# Fitting an antibody to a bacterial cupin domain

How does an antibody grip a surface where greasy side chains, acidic groups and exposed backbone lie side by side? Burying the first is favorable, but the others need new partners when they lose their water. This site on a bacterial ChrR-like cupin domain-containing protein poses that problem.

The target sequence: MADQPFVVNTNTMPWEFIPIPFLNDALPVKTCLQDPDTGMMIWKLRYPAGFRTVEHWHNCAHGMYVLEGHLVTSEGEFGPGSFVWFPEGSVMFHGARSDNDVLMLFITNKPFDIHFTAEEGMPV

The starting antibody Fv: VH: EVQLVQSGAEVKKPGESLKISCKGSGYIFTQYAIGWVRQMPGKGLEWMGIIDLVYNYTRYSPSFQGQVTISADKSITTAYLQWSSLKASDTAMYYCARYSFLLNSGIDHWGQGTLVTVSS VL: DIVMTQTPLSSPVTLGQPASISCRSSQSLVNRYGLTLFYWLQQRPGQPPRLLIYEVSKRASGVPDRFSGSGAGTDFTLKISRVEAEDVGVYYCMQEAQFPYTFGGGTKVEIK

This is the structural model for those sequences.
């Protein structure tokens, strides 16, 4: 239950995977928190080298804290220790550099969703 | 508890339209995908397509592309399967299925089914 | 499309005896992270399907330990160590490695 204090050690957790439908592929995640009351989510998320979303927006605000590698976004590239916050409805993309994975915490204030601005990024 | 409740059985004639529903409850509807599966009388399961409410897209099996429309209304947590013109060969049981948020967990819940009978 | 071929089509089994069901995919179901996107479903008479096994060998919640899955690459097996009356039904394999998702043709388990 998320209504009591808890601890997770992500270093000992197995990787889980969320789908990337437009690539017929998946992203590795470790869930730290999924709050059923607010829809807040906290993932330890890995983008493999060369991964890049197309331009999109969310019905939630979200932030990313870089643990390793460099996060590539529409706002620039950011190394370890950087925190990037995108307000609800911001249009953006994220990815990793072509030569390295990026490992980050991914944090939402409300239930996660994704809306692409161009249909060409959608699976057929 | 997670529930997928489908609309009741339908008896139709060829050429009529039909829209059947699948109402999700007990979870955050917009964090999952809903697939539709056909089972013709005495036959196996056929994957028809999926509406992904996280990624906001719909995808169809090639066998069903252009034959049906899959949609959802997020405000009432309901997915739909729709025909503009039914054929006798559409007689089947239709299931909605919730796809796990995690890829490796697969389909984690099924609706009770909607029997559609199309006869002249 | 990935073709899933199940054998046998029917498996009449004496109560308390084992049953074994095979499924072969037309191509590998392993993604680049080493996950095998392969599942077993059970459909009891007059009921919707339910998930039995995910990721080849992992039992879904509430599935008895008499059910076990195994396999690699393209060849997969579901075993029931001691068939009980409640195990009567049709068993389907399924893949999620590639759109369109596809099912095997089904294997009917029945008590003889």
């Amino acid at each position: 239950m998320a209504d009591q204090p808890f601890v997770v050690n992500t270093n000992t957790m197995p990787w889980e995977f969320i789908p990337i439908p437009f690539l017929n592929d998946a992203l590795p995640v470790k869930t730290c928190l999924q709050d059923p009351d607010t829809g807040m989510m906290i993932w330890k998320l890995r983008y493999p080298a060369g991964f890049r979303t197309v331009e999109h927006w969310h019905n939630c605000a979200h932030g990313m804290y870089v643990l390793e590698g460099h996060l590539v976004t529409s706002e620039g590239e950011f190394g370890p220790g950087s925190f990037v916050w995108f307000p609800e409805g911001s249009v953006m993309f994220h990815g990793a550099r072509s030569d390295n994975d990026v490992l980050m915490l991914f944090i939402t204030n409300k239930p996660f969703d994704i809306h692409f601005t161009a249909e060409e990024g959608m699976p057929v | 508890e997670v529930q997928l409740v489908q609309s009741g059985a339908e008896v139709k004639k060829p050429g009529e339209s039909l829209k059947i529903s699948c109402k999700g409850s007990g979870y955050i509807f917009t964090q999952y995908a809903i697939g539709w599966v056909r089972q013709m009388p005495g036959k196996g399961l056929e994957w028809m397509g999926i509406i992904d409410l996280v990624y906001n897209y719909t995808r169809y099996s090639p066998s069903f592309q252009g034959q049906v429309t899959i949609s959802a209304d997020k405000s009432i947590t309901t997915a739909y399967l729709q025909w503009s013109s039914l054929k006798a060969s559409d007689t089947a049981m239709y299931y909605c299925a919730r796809y796990s948020f995690l890829l490796n967990s697969g389909i984690d819940h099924w609706g009770q089914g909607t029997l559609v009978t199309v006869s002249s | 499309d990935i073709v899933m071929t199940q054998t046998p089509l029917s498996s009449p089994v004496t109560l308390g005896q084992p049953a074994s069901i095979s499924c072969r995919s037309s191509q590998s179901l392993v993604n680049r992270y080493g996950l095998t996107l392969f599942y077993w479903l059970q459909q009891r008479p007059g009921q919707p399907p339910r998930l039995l096994i995910y990721e080849v060998s992992k039992r879904a919640s509430g599935v008895p330990d008499r059910f076990s899955g195994s396999g690699a690459g393209t060849d997969f097996t579901l075993k029931i160590s001691r068939v009980e009356a409640e195990d009567v039904g049709v068993y389907y394999c399924m893949q999620e490695a590639q759109f369109p998702y596809t099912f095997g043709g089904g294997t009917k388990v029945e008590i003889k």

Nothing here is measured: structures are predicted, and each effect is judged from a computed interface score. Antibody residues are marked heavy or light and numbered sequentially along each chain. Each mutant is built on the running best, initially the starting design, and compared with it.

## Heavy p.Arg59Leu; light p.Arg32Phe

What happens when two arginines turn hydrophobic? The mutant ranks far lower. Heavy Arg59 originally hydrogen-bonds to the backbone of target Val124, and light Arg32 forms a salt bridge with target Asp25. Neither new side chain can do that job, a possible reason why no reliable binding arrangement emerges.

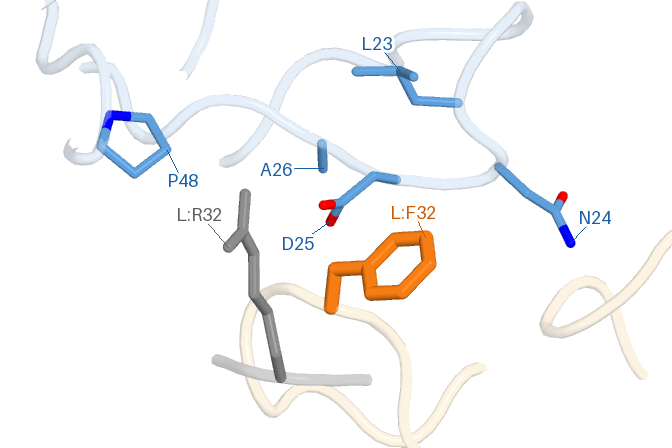
Light p.Arg32Phe is laid onto the earlier pose, with the old side chain gray, the new one orange, and target residues including Asp25 and Pro48 blue. These views use one predicted model apiece and draw its polar contacts as dashes; the description keeps to bonds found in a majority of the models.

## Heavy p.Tyr57Lys, p.Asn104Trp; light p.Tyr33Trp, p.Ala97His

How do a lysine and three larger side chains fare? They are far inferior by the score, and the antibody's placement becomes uncertain. Heavy Tyr57 normally rests on target Pro21, Met122 and Pro123, and light Tyr33 on target Phe17, Ala26 and Pro28. Disturbing either patch could be costly.

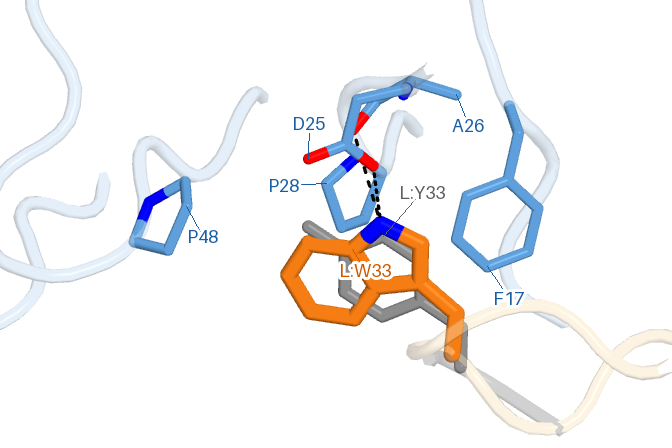
Light p.Tyr33Trp appears with target Phe17, Ala26 and Pro28.

## Heavy p.Leu102Phe; light p.Phe99Leu

What if CDR-H3 and CDR-L3 trade leucine and phenylalanine? The exchange is predicted to be beneficial and becomes the running best. Heavy Leu102 packs only against target Glu16, whereas phenylalanine also reaches Ile18 and Val29. Light Phe99 has no stable partner, but leucine meets target Pro21 and makes a backbone hydrogen bond with Asn24. Both replacements plausibly bury more nonpolar surface.

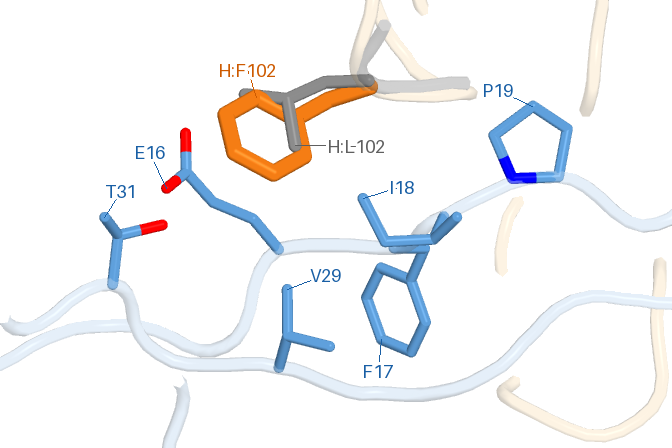
Heavy p.Leu102Phe is shown beside target Glu16, Ile18 and Val29.

## Heavy p.Asp52Glu, p.Phe101Leu, p.Phe102Tyr; light p.Ala97Ile

What comes of these mostly conservative changes? Together they rank lower. Heavy Tyr102 adds hydrogen bonds to target Thr31 and Trp43, and heavy Glu52 meets target Pro21. However, heavy Leu101 gives up target Met41 and Trp43, and light Leu99 leaves target Pro21. The added bonds may not repay the lost packing.

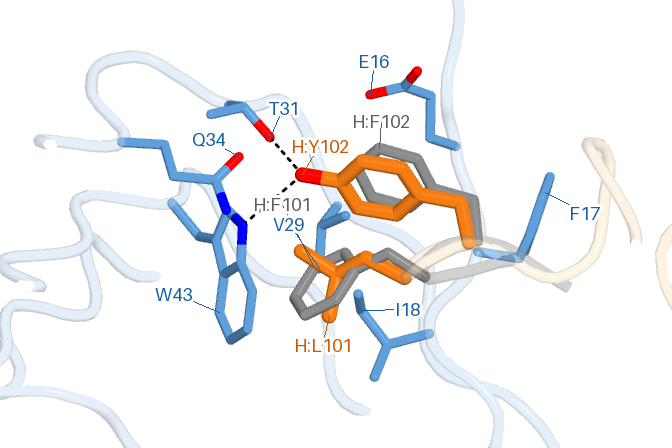
Heavy p.Phe102Tyr and p.Phe101Leu appear with target Ile18, Thr31 and Trp43.

## Heavy p.Asp52Leu, p.Val54Leu, p.Phe102Arg; light p.Leu35Phe

Does the site suit a positive charge in CDR-H3 with more hydrophobic bulk elsewhere? This combination is expected to reduce affinity. Heavy Arg102 forms a salt bridge with target Glu16 but abandons Ile18 and Val29. Although both new leucines find extra packing, the pose shifts and heavy Asn56 loses its bond to the backbone of target Ile114.

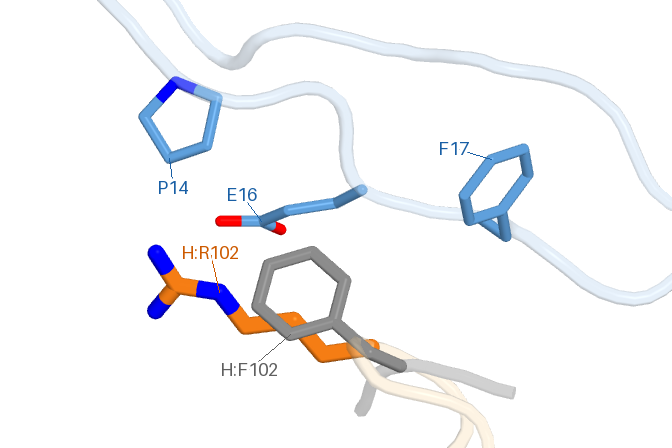
Heavy p.Phe102Arg is shown near target Glu16 and Phe17, with the old binder laid onto the new pose.

## Heavy p.Phe102Ile; light p.Leu99Phe

What if the heavy chain takes isoleucine while the light chain regains its ring? The pair is inferior by the score. Heavy Ile102 retains only target Glu16, and light Phe99 again lacks a steady partner, undoing the earlier contact gains at both positions.

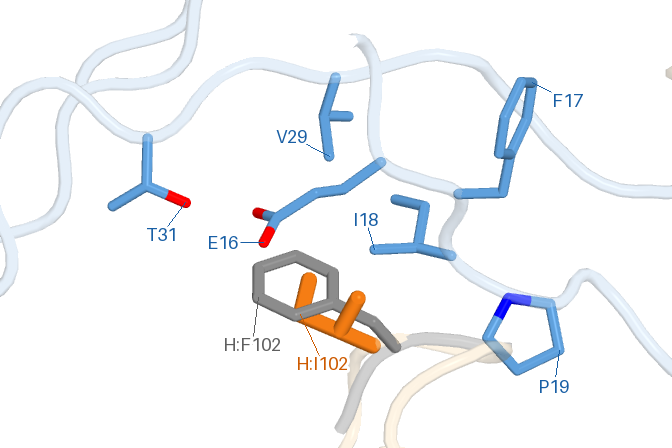
Heavy p.Phe102Ile appears with target Glu16, Ile18 and Val29.

## Heavy p.Tyr57Phe, p.Ile107Asp

What follows from removing a hydroxyl in CDR-H2 and adding an acid in CDR-H3? The mutant ranks higher, and both replacements carry forward. Heavy Phe57 keeps tyrosine's contacts with target Pro21, Phe22 and Met122, while heavy position 107 has no lasting contact before or after. Heavy Leu103 gains target Ala26, but the contacts offer little explanation otherwise.

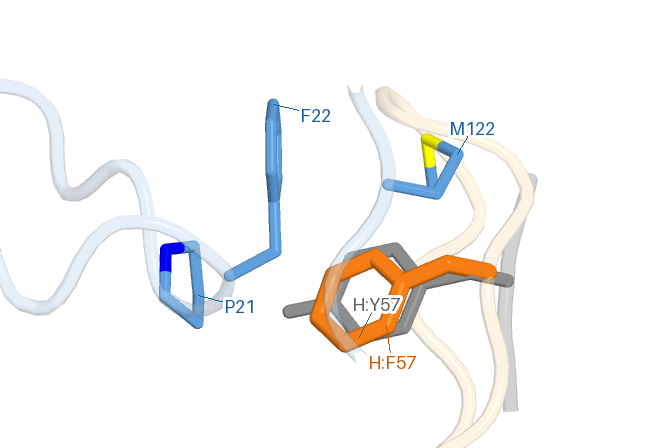
Heavy p.Tyr57Phe is drawn with target Pro21, Phe22 and Met122.

## Heavy p.Tyr32Asn, p.Val54Leu

Does shrinking one side chain and lengthening another matter? The change is predicted to be neutral, so the running best stands. Heavy position 32 has no steady contact either way. Heavy Leu54 adds target Asp113 while preserving valine's packing against Phe112 and backbone bond with Ile114.

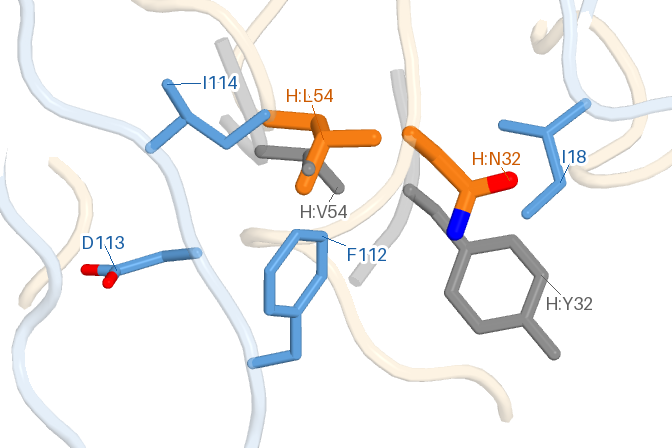
Heavy p.Val54Leu and p.Tyr32Asn appear with target Phe112, Asp113 and Ile114.

## Heavy p.Val54Phe, p.Tyr55Asn, p.Phe101Arg; light p.Ala97Leu

How does redistributing the aromatic rings work out? This mutant is superior by the score and becomes the running best. Heavy Phe54 reaches target Ile18, which heavy position 101, now arginine, only grazes. Heavy Asn55 sheds tyrosine's broad packing but keeps its hydrogen bond to the backbone of target Pro19. Light position 97 stays peripheral.

Elsewhere, heavy Arg59 gains a salt bridge with target Glu119, heavy Phe57 settles against that glutamate, and heavy Asn104 bonds to the backbone of target Trp15. These indirect gains may matter, though no single replacement can take the credit.

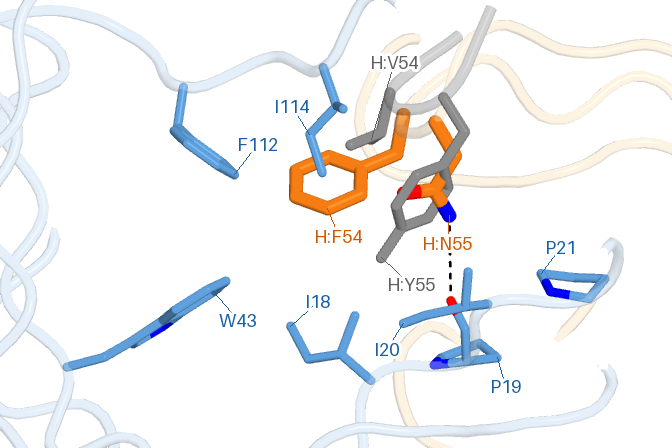
Heavy p.Tyr55Asn and p.Val54Phe are shown with target Ile18, Pro19 and Phe112.

## Heavy p.Thr30Asn, p.Asn55Phe, p.Arg101Phe; light p.Leu99Phe

What do three phenylalanines and an asparagine bring? The set is predicted to be deleterious. Heavy Phe55 packs widely but cannot hydrogen-bond to target Pro19, and light Phe99 loses the bond with target Asn24. Heavy Phe101 recovers target Ile18 and Trp43, so extra hydrophobic contact alone seems insufficient.

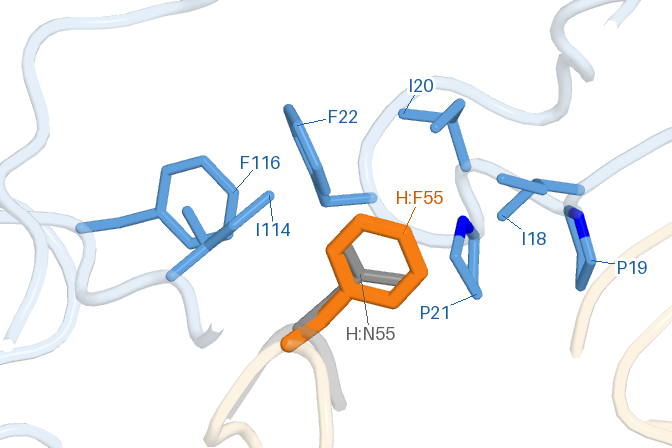
Heavy p.Asn55Phe appears among target Pro19, Pro21, Ile114 and Phe116.

## Heavy p.Arg59Phe, p.Leu103Met

Can phenylalanine and methionine stand in here? The mutant ranks lower. Heavy Met103 reproduces leucine's contacts, including the backbone bond with target Phe17. Heavy Phe59 forfeits the salt bridge to target Glu119 and finds no substitute, making it the likelier cause.

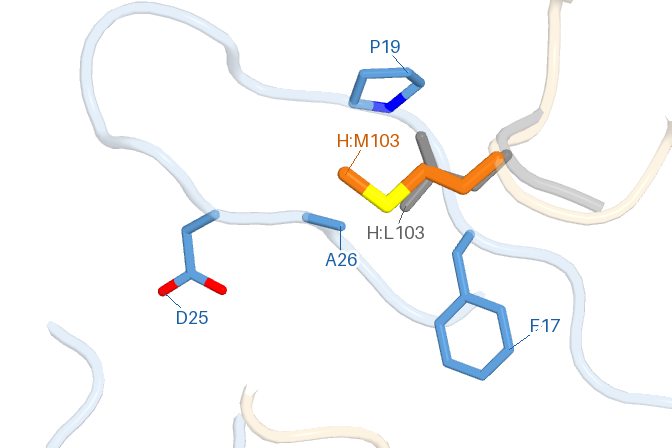
Heavy p.Leu103Met is drawn beside target Phe17, Pro19 and Ala26.

## Heavy p.Asn55Tyr, p.Arg101Leu

What if tyrosine returns to CDR-H2 alongside a leucine in CDR-H3? Affinity is expected to fall. Heavy Tyr55 keeps the bond to target Pro19 and restores broad packing, and heavy Leu101 meets target Ile18. Yet heavy Phe57 and Arg59 both release target Glu119, which may outweigh those gains.

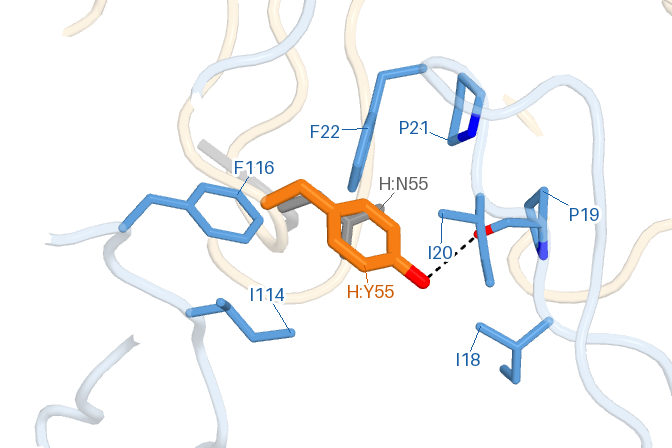
Heavy p.Asn55Tyr appears with target Pro19, Pro21 and Phe22.

## Heavy p.Asp52Pro, p.Leu103Glu; light p.Arg32Trp, p.Leu97Tyr

How does the interface take changes across four loops? The result ranks far lower, with no dependable model of the complex. Heavy Glu103 would put charge where leucine covers target Phe17 and Pro19, light Trp32 cannot form the salt bridge to target Asp25, and proline might distort CDR-H2.

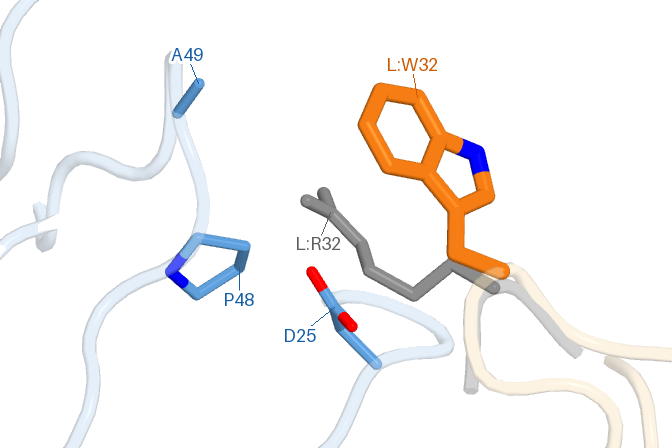
Light p.Arg32Trp is laid onto the earlier pose near target Asp25 and Pro48.

## Heavy p.Gln31Ser, p.Phe54Val, p.Asn55Tyr; light p.Leu99Phe

Where do three reversions and a serine lead? The mutant is inferior by the score. Heavy Val54 falls short of target Ile18, and light Phe99 drops the bond with target Asn24. The salt bridge to target Glu119 again disappears as heavy Tyr55 returns, suggesting that this tyrosine disfavors it.

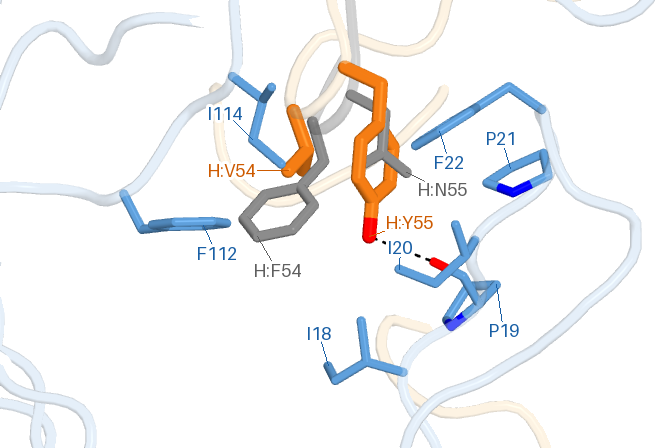
Heavy p.Asn55Tyr and p.Phe54Val are shown with target Ile18, Pro19 and Phe112.

## Light p.Arg32Phe, p.Tyr33Trp, p.Leu99Tyr, p.Tyr101Lys

What happens when only the light chain changes? These replacements are predicted to be strongly deleterious. Light Trp33 keeps most of tyrosine's contacts, but light Phe32 holds target Asp25 by a backbone hydrogen bond instead of a salt bridge. Light Tyr99 leaves target Pro21 and Asn24, and even heavy Arg59 loses target Glu119.

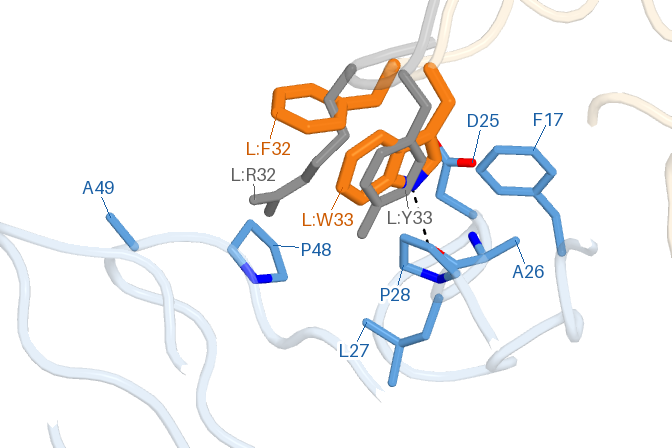
Light p.Tyr33Trp and p.Arg32Phe appear with target Phe17, Asp25 and Pro48.

## Heavy p.Gln31Leu, p.Ile50Arg, p.Asp52Lys; light p.Arg32Ile

What if positive charge moves from the light chain to the heavy? The mutant ranks far lower and cannot be placed with confidence. Heavy Arg50 and Lys52 would crowd like charges near nonpolar target Pro21, where heavy Ile50 normally packs. Light Ile32 also removes the charged partner of target Asp25.

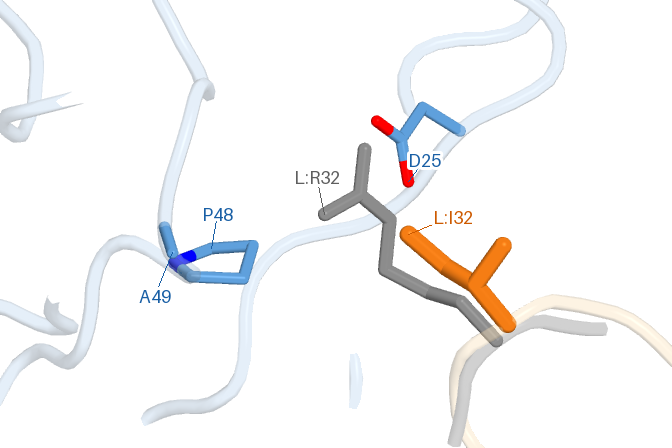
Light p.Arg32Ile is laid onto the earlier pose beside target Asp25 and Pro48.

## Heavy p.Phe57Leu, p.Leu103Met

Are these hydrophobic side chains interchangeable? The pair is expected to reduce affinity. Heavy Leu57 trades target Pro21 for Phe116, while heavy Met103 again matches leucine's contacts. Heavy Asn55 and Asn104 lose their bonds to the backbone of target Pro19 and Trp15, hinting that side-chain shape helps position neighboring polar groups.

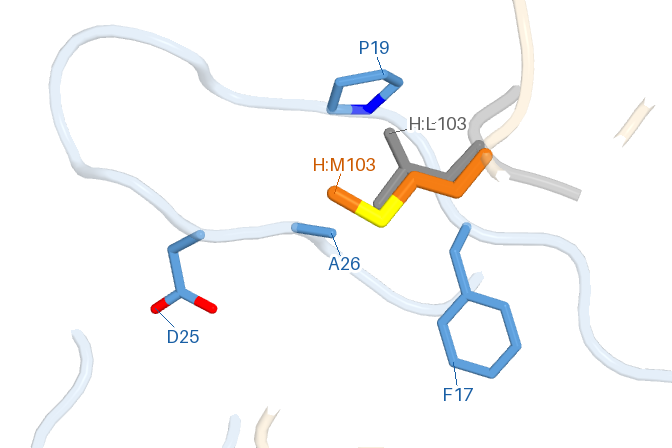
Heavy p.Leu103Met is shown with target Phe17, Pro19 and Ala26.

## What this target wants

The overall best ranks far higher than the start and has a confidently predicted interface. It carries heavy p.Val54Phe, p.Tyr55Asn, p.Tyr57Phe, p.Phe101Arg, p.Leu102Phe and p.Ile107Asp, with light p.Ala97Leu and p.Phe99Leu.

Its sequence: VH: EVQLVQSGAEVKKPGESLKISCKGSGYIFTQYAIGWVRQMPGKGLEWMGIIDLFNNFTRYSPSFQGQVTISADKSITTAYLQWSSLKASDTAMYYCARYSRFLNSGDDHWGQGTLVTVSS VL: DIVMTQTPLSSPVTLGQPASISCRSSQSLVNRYGLTLFYWLQQRPGQPPRLLIYEVSKRASGVPDRFSGSGAGTDFTLKISRVEAEDVGVYYCMQELQLPYTFGGGTKVEIK

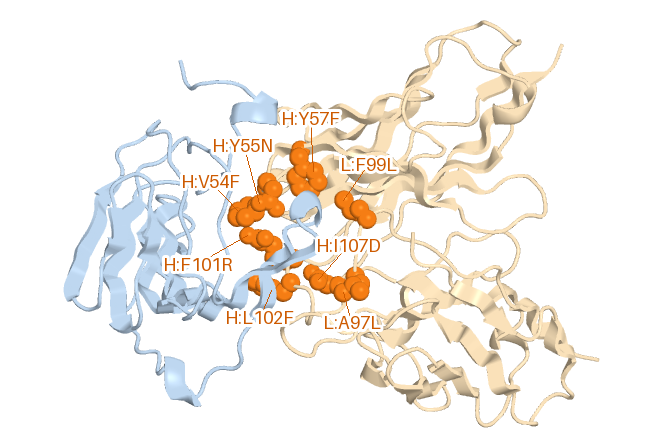
The final complex shows the target in pale blue and the binder in pale orange, with side chains that differ from the start as orange spheres.

The predictions favor closely fitted hydrophobic cover over the target stretch from Phe17 to Phe22: phenylalanine at heavy 54, 57 and 102, leucine at heavy 103 and light 99, and the retained heavy Ile50 and light Tyr33. Heavy 54 and 103 also pair backbone to backbone with target Ile114 and Phe17.

Around that core, they favor asparagines at heavy 55, 56 and 104 that bond to the target's backbone, and arginines at light 32 and heavy 59 facing target Asp25 and Glu119. Every mutant lacking light Arg32 ranks far lower, although replacements always come in groups, so individual preferences remain inferences.

The predictions argue against removing those arginines, putting charge at heavy 50, 102 or 103, and placing rings at heavy 55 or light 99. Extra packing seems a poor bargain here when it costs an established salt bridge or hydrogen bond.